The target is a NifB/NifX family molybdenum-iron cluster-binding protein from Psychromonas.

Target sequence: MDSENNLQLQIAFATSSQTHLDQHFGSCQSLTIYSITPTGCKRLNSVEFPASQEGHNQQKIKARLDALAGCFAVYCLACGNPVRQQLLAQGTRVIIQPAGNLISELVEQIQNNWPGKVALRQQRQSNRKQDVDYFTQLAESEWEDSEWS

Starting minibinder sequence: SMSKKEREKEIDRLAEEYFLKQAASMLSIFELPAQKSNSSSEKEKEKLEKEMNKHRKIYMKNLKKYEKLLQ

In silico complex, binder last:
Amino acid sequence: MDSENNLQLQIAFATSSQTHLDQHFGSCQSLTIYSITPTGCKRLNSVEFPASQEGHNQQKIKARLDALAGCFAVYCLACGNPVRQQLLAQGTRVIIQPAGNLISELVEQIQNNWPGKVALRQQRQSNRKQDVDYFTQLAESEWEDSEWS
Amino acid sequence: SMSKKEREKEIDRLAEEYFLKQAASMLSIFELPAQKSNSSSEKEKEKLEKEMNKHRKIYMKNLKKYEKLLQ
């Protein structure tokens, strides 16, 4: 069960406070990674970066890129386009958000709009009569129509 | 012809693939500046929502197809 972790997202947040999204990517003090499911959220890791290190920019960026291996996305306040492209090349999307967001609120936003829930919910909202017919046809024709077997 | 085990693996692979595509579309919507430009923001949000629905429909259709093959 754990090894498959069906339909979960590993998402990182650039944070110094551990409660708010409050850091730019390239200079963030830590990246905190969560495993998010529709029903839960588990903190996987928090990778800290030395604040006093005066190393080369490339070494700083590489450390942050390495920390995000396996992450679906990273939230931050800002990220330069070259770094954004490097992250995308390793499979990590960058999601820019304004300051002031609680990480818990951003996680909740993901959970409330989980793939599947959003599609069905918006279908219902957009057309009440057609929503009833659509779901009835979906349930009956897709599962009751055994001509496929 | 595919064995039942092979069909089940392919269904799982397709489900994960489309879930990840839908998740990418969802996050793109979250990144859109919601209050910057009403018409521009709303058109792009609507376009991304249509992409999400397209991926959901493809996912559901393919899942149904492969589940019936598993019988």

All structures here are generated by a model, and the effects on binding are predicted from them, not measured.

Trial 1 makes the change L63K in the binder's second helix, where the leucine has no lasting contact with the target. Computed binding goes up, and this variant becomes the incumbent, the design on which further changes are made. The binder shifts on the target, but the lysine finds no steady partner either, so direct contacts do not explain the gain.

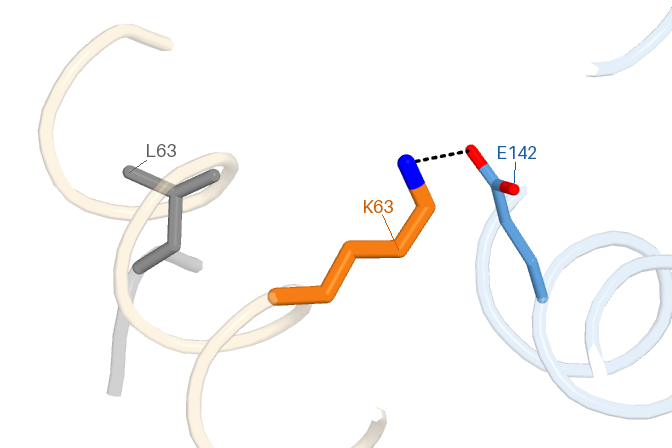
L63K near target E142, with the old binder laid onto the new pose, the old side chain in gray, the new one in orange and the target residue in blue. These views use one predicted model apiece and draw its polar contacts as dashes; the description keeps to bonds found in a majority of the models.

Trial 2 tests F19N in the first helix, where the phenylalanine rests against target L7, L9, W114 and P115. The modelled interaction gets much weaker. Asparagine only grazes target L7, the binder moves, and its A23 loses target L9. A small polar amide is probably a poor substitute for an aromatic ring on so hydrophobic a patch.

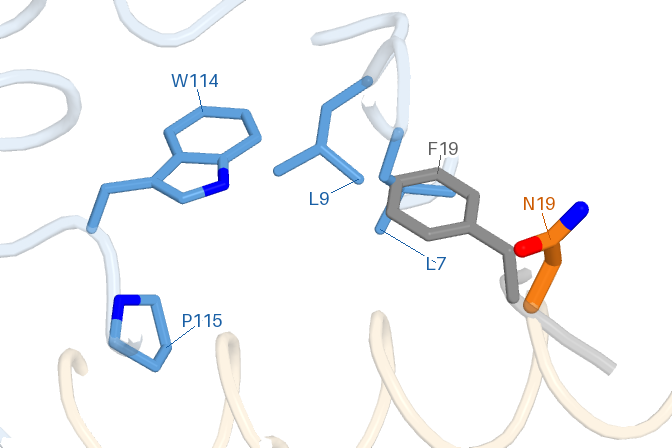
F19N with target L7, L9, W114 and P115.

Trial 3 is F30T, farther along the same helix. Binder F30 lies against target Q109, I110 and N113, and its backbone hydrogen-bonds to target Q97. The change is predicted to be strongly deleterious. Threonine merely brushes target Q97 and F135, and in the shifted pose binder L27 parts from target I110. It seems too short to cover the surface that the ring covers.

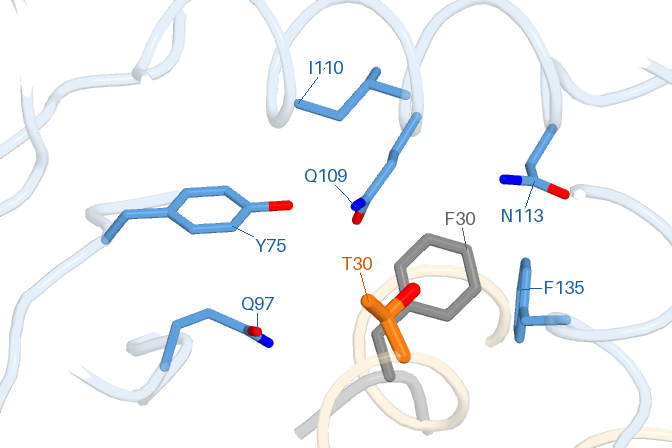
F30T with target Q97, Q109, I110, N113 and F135.

In trial 4, F30I exchanges that same ring, with its contacts to target Q109, I110 and N113, for a branched aliphatic side chain. Computed binding goes down. Isoleucine keeps only target Q109, and binder L27 again loses target I110 as the pose adjusts. The penalty is milder than with threonine, perhaps because isoleucine offers more nonpolar surface.

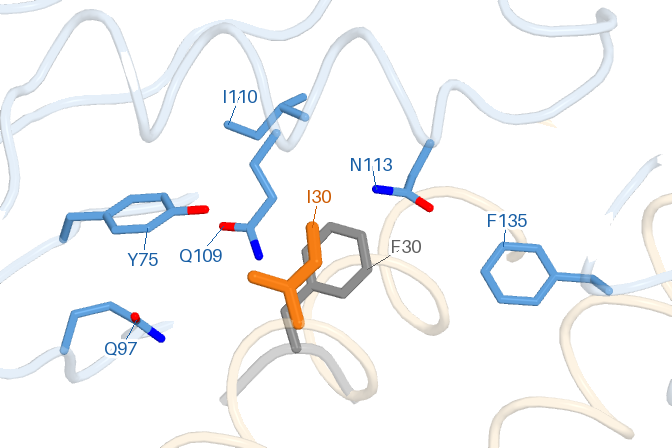
F30I with target Q97, Q109, I110 and N113.

Trial 5 combines F19W+Q22Y+A34V in the first helix. In the incumbent, F19 occupies the target's L7, L9, W114 and P115 patch, Q22 leans on target P115, and A34 just reaches target P98. Together the changes are predicted to diminish binding.

Tryptophan keeps the phenylalanine's partners, tyrosine adds a hydrogen bond to the backbone of target N113, and valine meets target I96 and Q97. The binder also shifts, bringing its R56 to target P115 and V118 and its Y59 to target L7. These added contacts do not account for the loss, and no single change can be blamed.

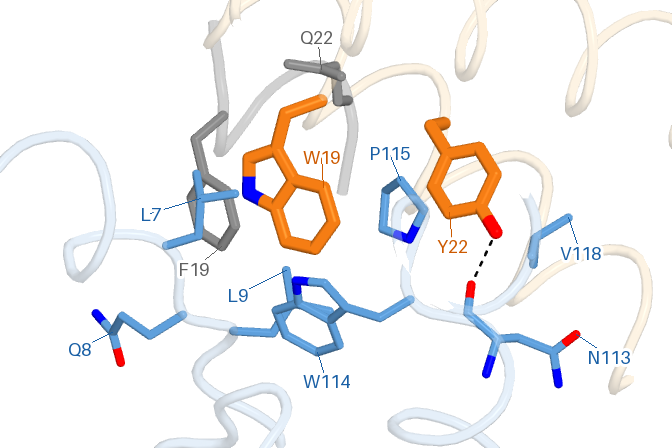
F19W+Q22Y with target L7, L9, N113, W114 and P115.

Trial 6 puts F30V at the position that faces target Q109, I110 and N113. The modelled interaction becomes far weaker. Valine retains target Q109 and the backbone hydrogen bond to target Q97, but the ring's other contacts go, as does the one between binder L27 and target I110. Since nonpolar valine fares about as poorly as threonine, size probably matters here more than polarity alone.

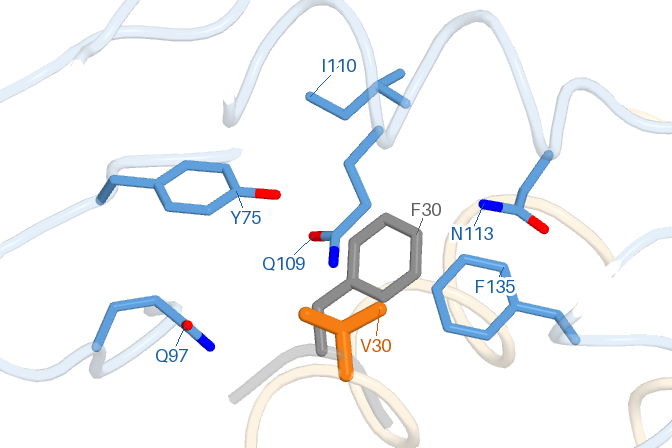
F30V with target Q97, Q109, I110 and N113.

Trial 7, M26T, replaces a first-helix methionine that in this incumbent lies along target N113 and F135. Computed binding drops sharply. Threonine hardly reaches target N113, and although the shifted binder brings its R56 onto target F135, its L27 loses target I110. The likely cost is the loss of methionine's long, flexible reach, and threonine is also less suited to a helix.

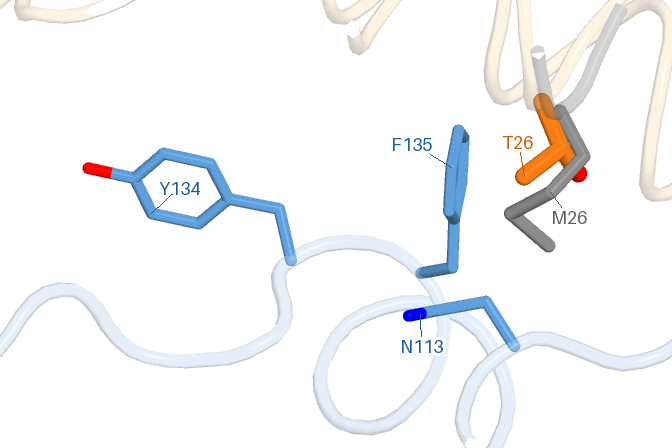
M26T with target N113, Y134 and F135.

Trial 8 reverses a charge with D12K, early in the first helix, where the aspartate makes only glancing contact with target N5. The change is predicted to be neutral and is not kept. Lysine has no consistent partner, which suggests that charge matters little at this edge of the interface.

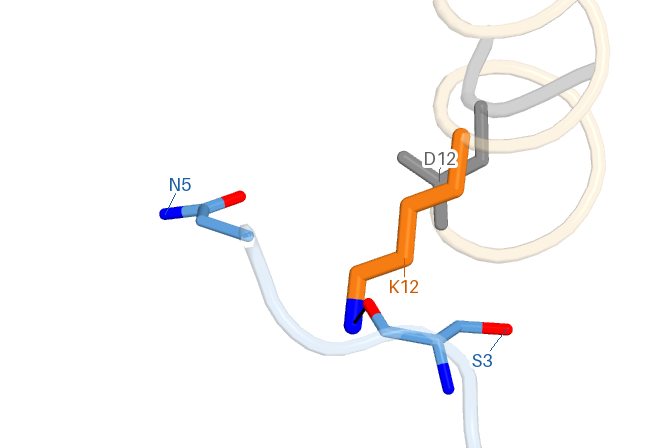
D12K with target S3 and N5.

Trial 9 spans both helices with F19W+R56S+K64Y. Binder F19 sits against target L7, L9, W114 and P115, binder R56 skims target L138, and binder K64 has no regular contact. Computed binding is essentially unchanged, so the incumbent stays.

Tryptophan holds the same patch and adds a hydrogen bond to the backbone of target P115. With a shift in pose, the serine meets target A139 and binder M52 meets target L138, while the tyrosine stays unengaged. Position 19 appears to have room for a larger ring, though neither trial containing F19W isolates its effect.

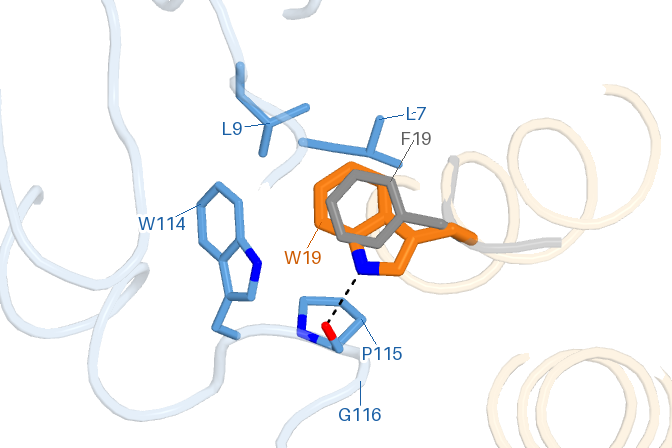
F19W with target L7, L9, W114, P115 and G116.

In trial 10, A23L enlarges a first-helix alanine tucked against target L9 and F72. This is predicted to diminish binding greatly. Leucine keeps both partners and gains target P115, but the binder is displaced, and its L27 and F30 both lose target I110. The extra bulk probably acts as a wedge where the helix otherwise approaches closely.

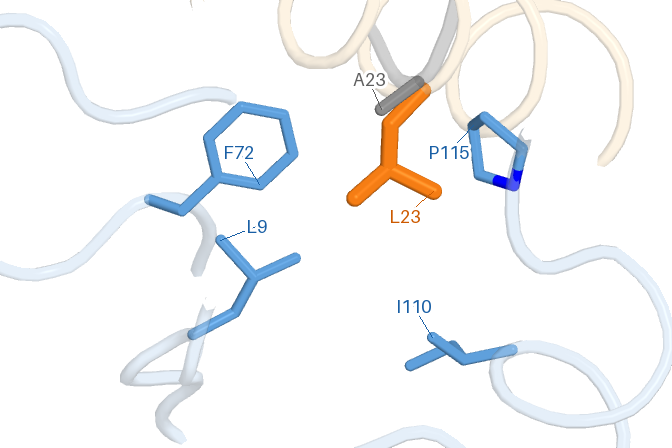
A23L with target L9, F72, I110 and P115.

Trial 11 introduces E17K+P33G+N38Q at first-helix positions that have no steady contact with the target. The modelled interaction gets much stronger, and all three changes join L63K in the new incumbent.

The pose shifts and the glutamine now rests on target P98, while the lysine and glycine have no lasting partners. The added contact may help. So may the removal of a proline, which lacks the backbone hydrogen-bond donor that a regular helix uses, or the reversal of a charge. Because the changes arrive together, their shares of the gain are unknown.

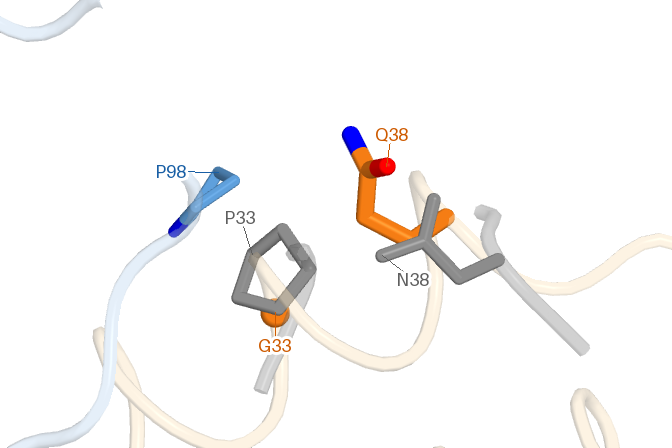
P33G+N38Q with target P98, the old binder laid onto the new pose.

Trial 12 repeats F30I on the new incumbent, whose F30 still contacts target Q109, I110 and N113 and bonds through its backbone to target Q97. This time the change is predicted to be neutral, and phenylalanine is retained. As in trial 4, the pose shifts, isoleucine keeps only target Q109, and binder L27 loses target I110. The contacts therefore do not explain the different outcome, and the cost of this change seems to depend on the rest of the binder.

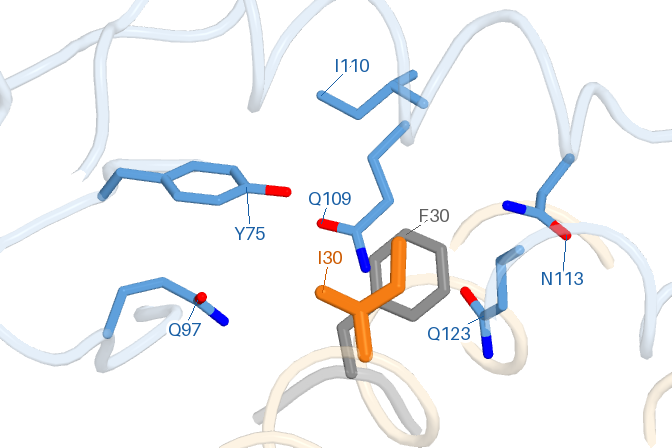
F30I with target Q97, Q109, I110, N113 and Q123.

Trial 13 tests M26R, where the methionine now lies against target N113 and P115. Computed binding goes down steeply. Arginine hydrogen-bonds to target N113 and binder A24 picks up target F72, but binder L27 and F30 both come away from target I110. Taken with M26T, this suggests that length is not enough and that the side chain should also be nonpolar.

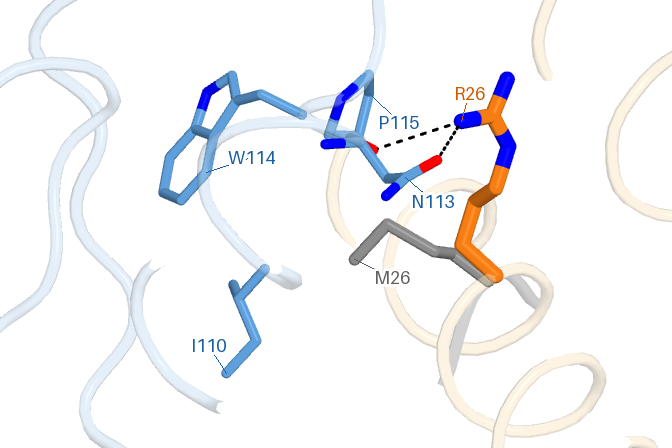
M26R with target I110, N113, W114 and P115.

Trial 14 alters successive turns of the first helix with A23Y+L27T+E31L. The alanine touches target L9 and F72, and the leucine target F72, I95 and I110. The glutamate forms a salt bridge with target R84, lies against target I95 and I96, and hydrogen-bonds to the backbone of the latter. The set is predicted to be highly deleterious.

The binder adopts a different pose, with tyrosine on target F72, threonine on target F72 and R93, and the new leucine scarcely reaching target V94 and I95. Crowding at position 23, reduced hydrophobic surface at 27 and lost polar bonds at 31 could each contribute.

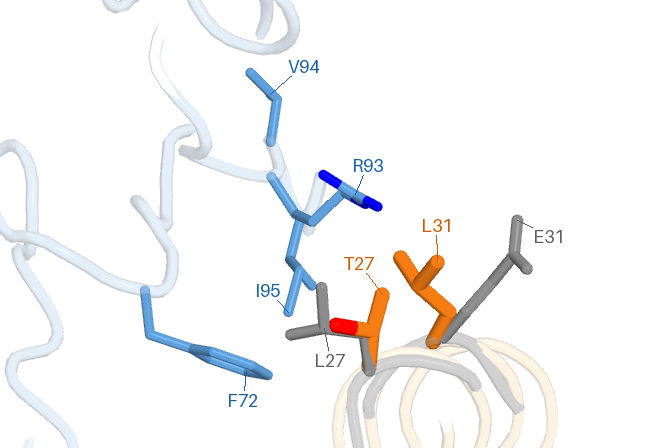
L27T+E31L with target F72, R93, V94 and I95, the old binder superimposed on the new pose.

Trial 15 is A24I+L27M+E31F. Binder A24 sits against target R93, the leucine against target F72, I95 and I110, and the glutamate makes its polar bonds to target R84 and I96. The modelled interaction weakens greatly.

The binder docks differently, placing isoleucine on target L7 and methionine on target L9, F72, W114 and P115. Phenylalanine settles among target I11, F72, A73, Y75, R93, I95 and I110. Extensive as this packing is, it replaces the incumbent's arrangement. One reading is that the glutamate's polar bonds help hold the helix in register, although it is never changed alone.

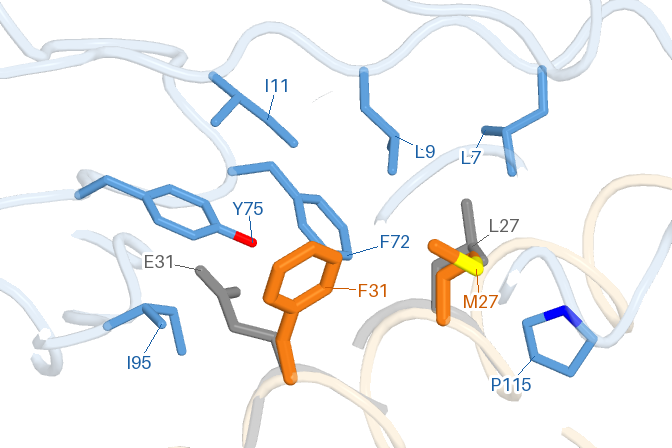
L27M+E31F with target L9, I11, F72, Y75, I95 and P115, the old binder superimposed on the new pose.

In trial 16, E16F replaces a first-helix glutamate that leans on target L7. Computed binding stays about level, and the incumbent stands. The pose shifts, but phenylalanine touches only the same leucine. A ring at this rim position probably buries too little additional surface to matter.

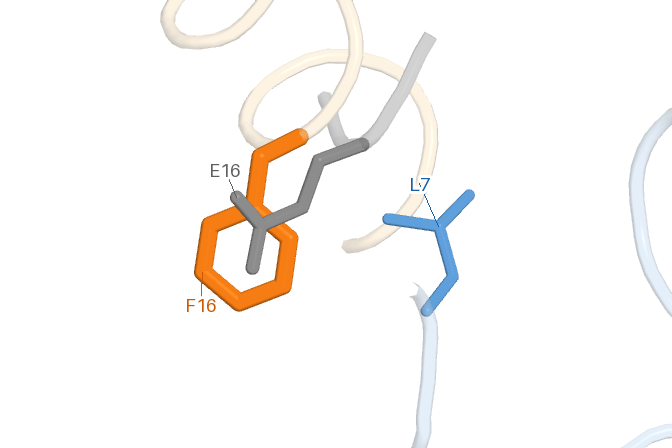
E16F with target L7.

Trial 17 applies A23K to the alanine beside target L9 and F72. A large fall in binding is predicted. The binder takes up another pose, in which lysine keeps target F72, loses target L9 and hydrogen-bonds to the backbone of target G91. As with leucine and tyrosine, the side chain is likely too large for the original site, and burying a charge there would add to the cost.

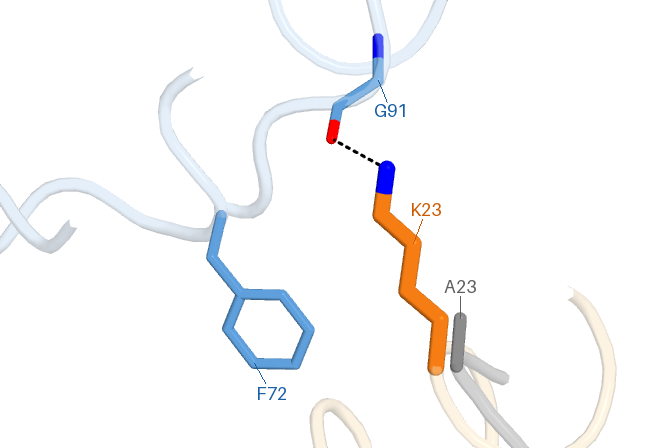
A23K with target F72 and G91, the old binder laid onto the new pose.

Trial 18, Q38I, changes the glutamine that rests on target P98. The modelled interaction is about as strong as before, and the glutamine is kept. Isoleucine makes no steady contact, so touching target P98 appears dispensable and is unlikely by itself to explain the gain in trial 11.

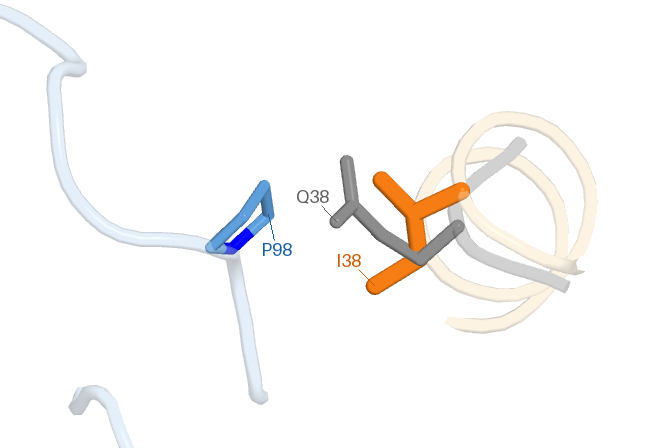
Q38I with target P98.

Trial 19 combines E16I+Q22D+K57R. In the binder's first helix, E16 contacts target L7 and Q22 contacts target P115, while K57 in its second helix has no regular partner. Computed binding goes far down.

The binder sits in a different pose, with isoleucine on target I95 and aspartate against target F72 and R93, forming a salt bridge with the latter. The new arginine remains unengaged. A negative charge at position 22 may disfavor the original placement beside the target's proline, but the three changes cannot be separated.

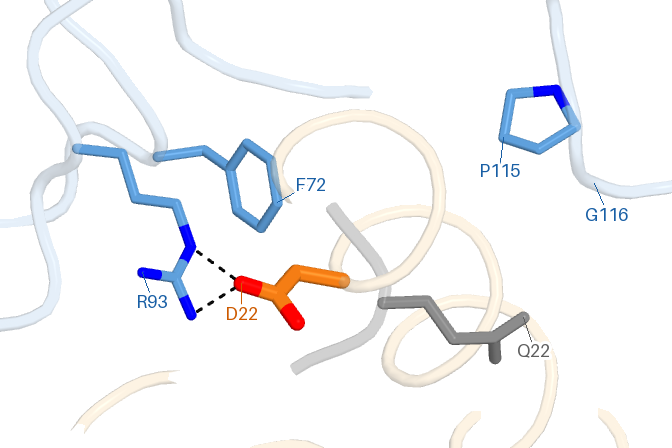
Q22D with target F72, R93, P115 and G116.

The best design overall is the incumbent from trial 11, which carries E17K+P33G+N38Q+L63K. It is predicted to bind far better than the starting design, and its interface is modelled with confidence.

Final sequence: SMSKKEREKEIDRLAEKYFLKQAASMLSIFELGAQKSQSSSEKEKEKLEKEMNKHRKIYMKNKKKYEKLLQ

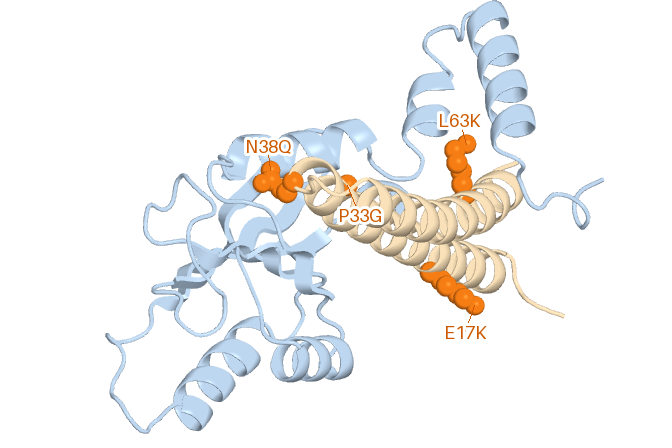
The final complex, with the target in pale blue, the binder in pale orange and the side chains that differ from the start as orange spheres.

The predictions favor a binder that lays one largely nonpolar helix face across target L7, L9, F72, I95, I110, W114 and P115. On that face, they prefer an aromatic ring at binder position 19, a small residue such as alanine at 23, and a long nonpolar side chain such as methionine at 26. Phenylalanine is the most dependable choice at 30, where isoleucine is tolerated only in the later background. Binder L27 against target F72, I95 and I110, and binder E31 bonded to target R84 and the I96 backbone, also look worth keeping, although the evidence for them comes from combined changes.

Outside this core, the predictions favor lysine at binder position 63 and the set of K17, G33 and Q38, and they are indifferent to the single changes tried at 12 and 16 and to isoleucine in place of Q38. They argue against a small polar residue at 19, bulk at 23, short or charged side chains at 26, and valine or threonine at 30. They also disfavor changes that send the helix into a different pose, even when it finds new hydrophobic contacts or a salt bridge there.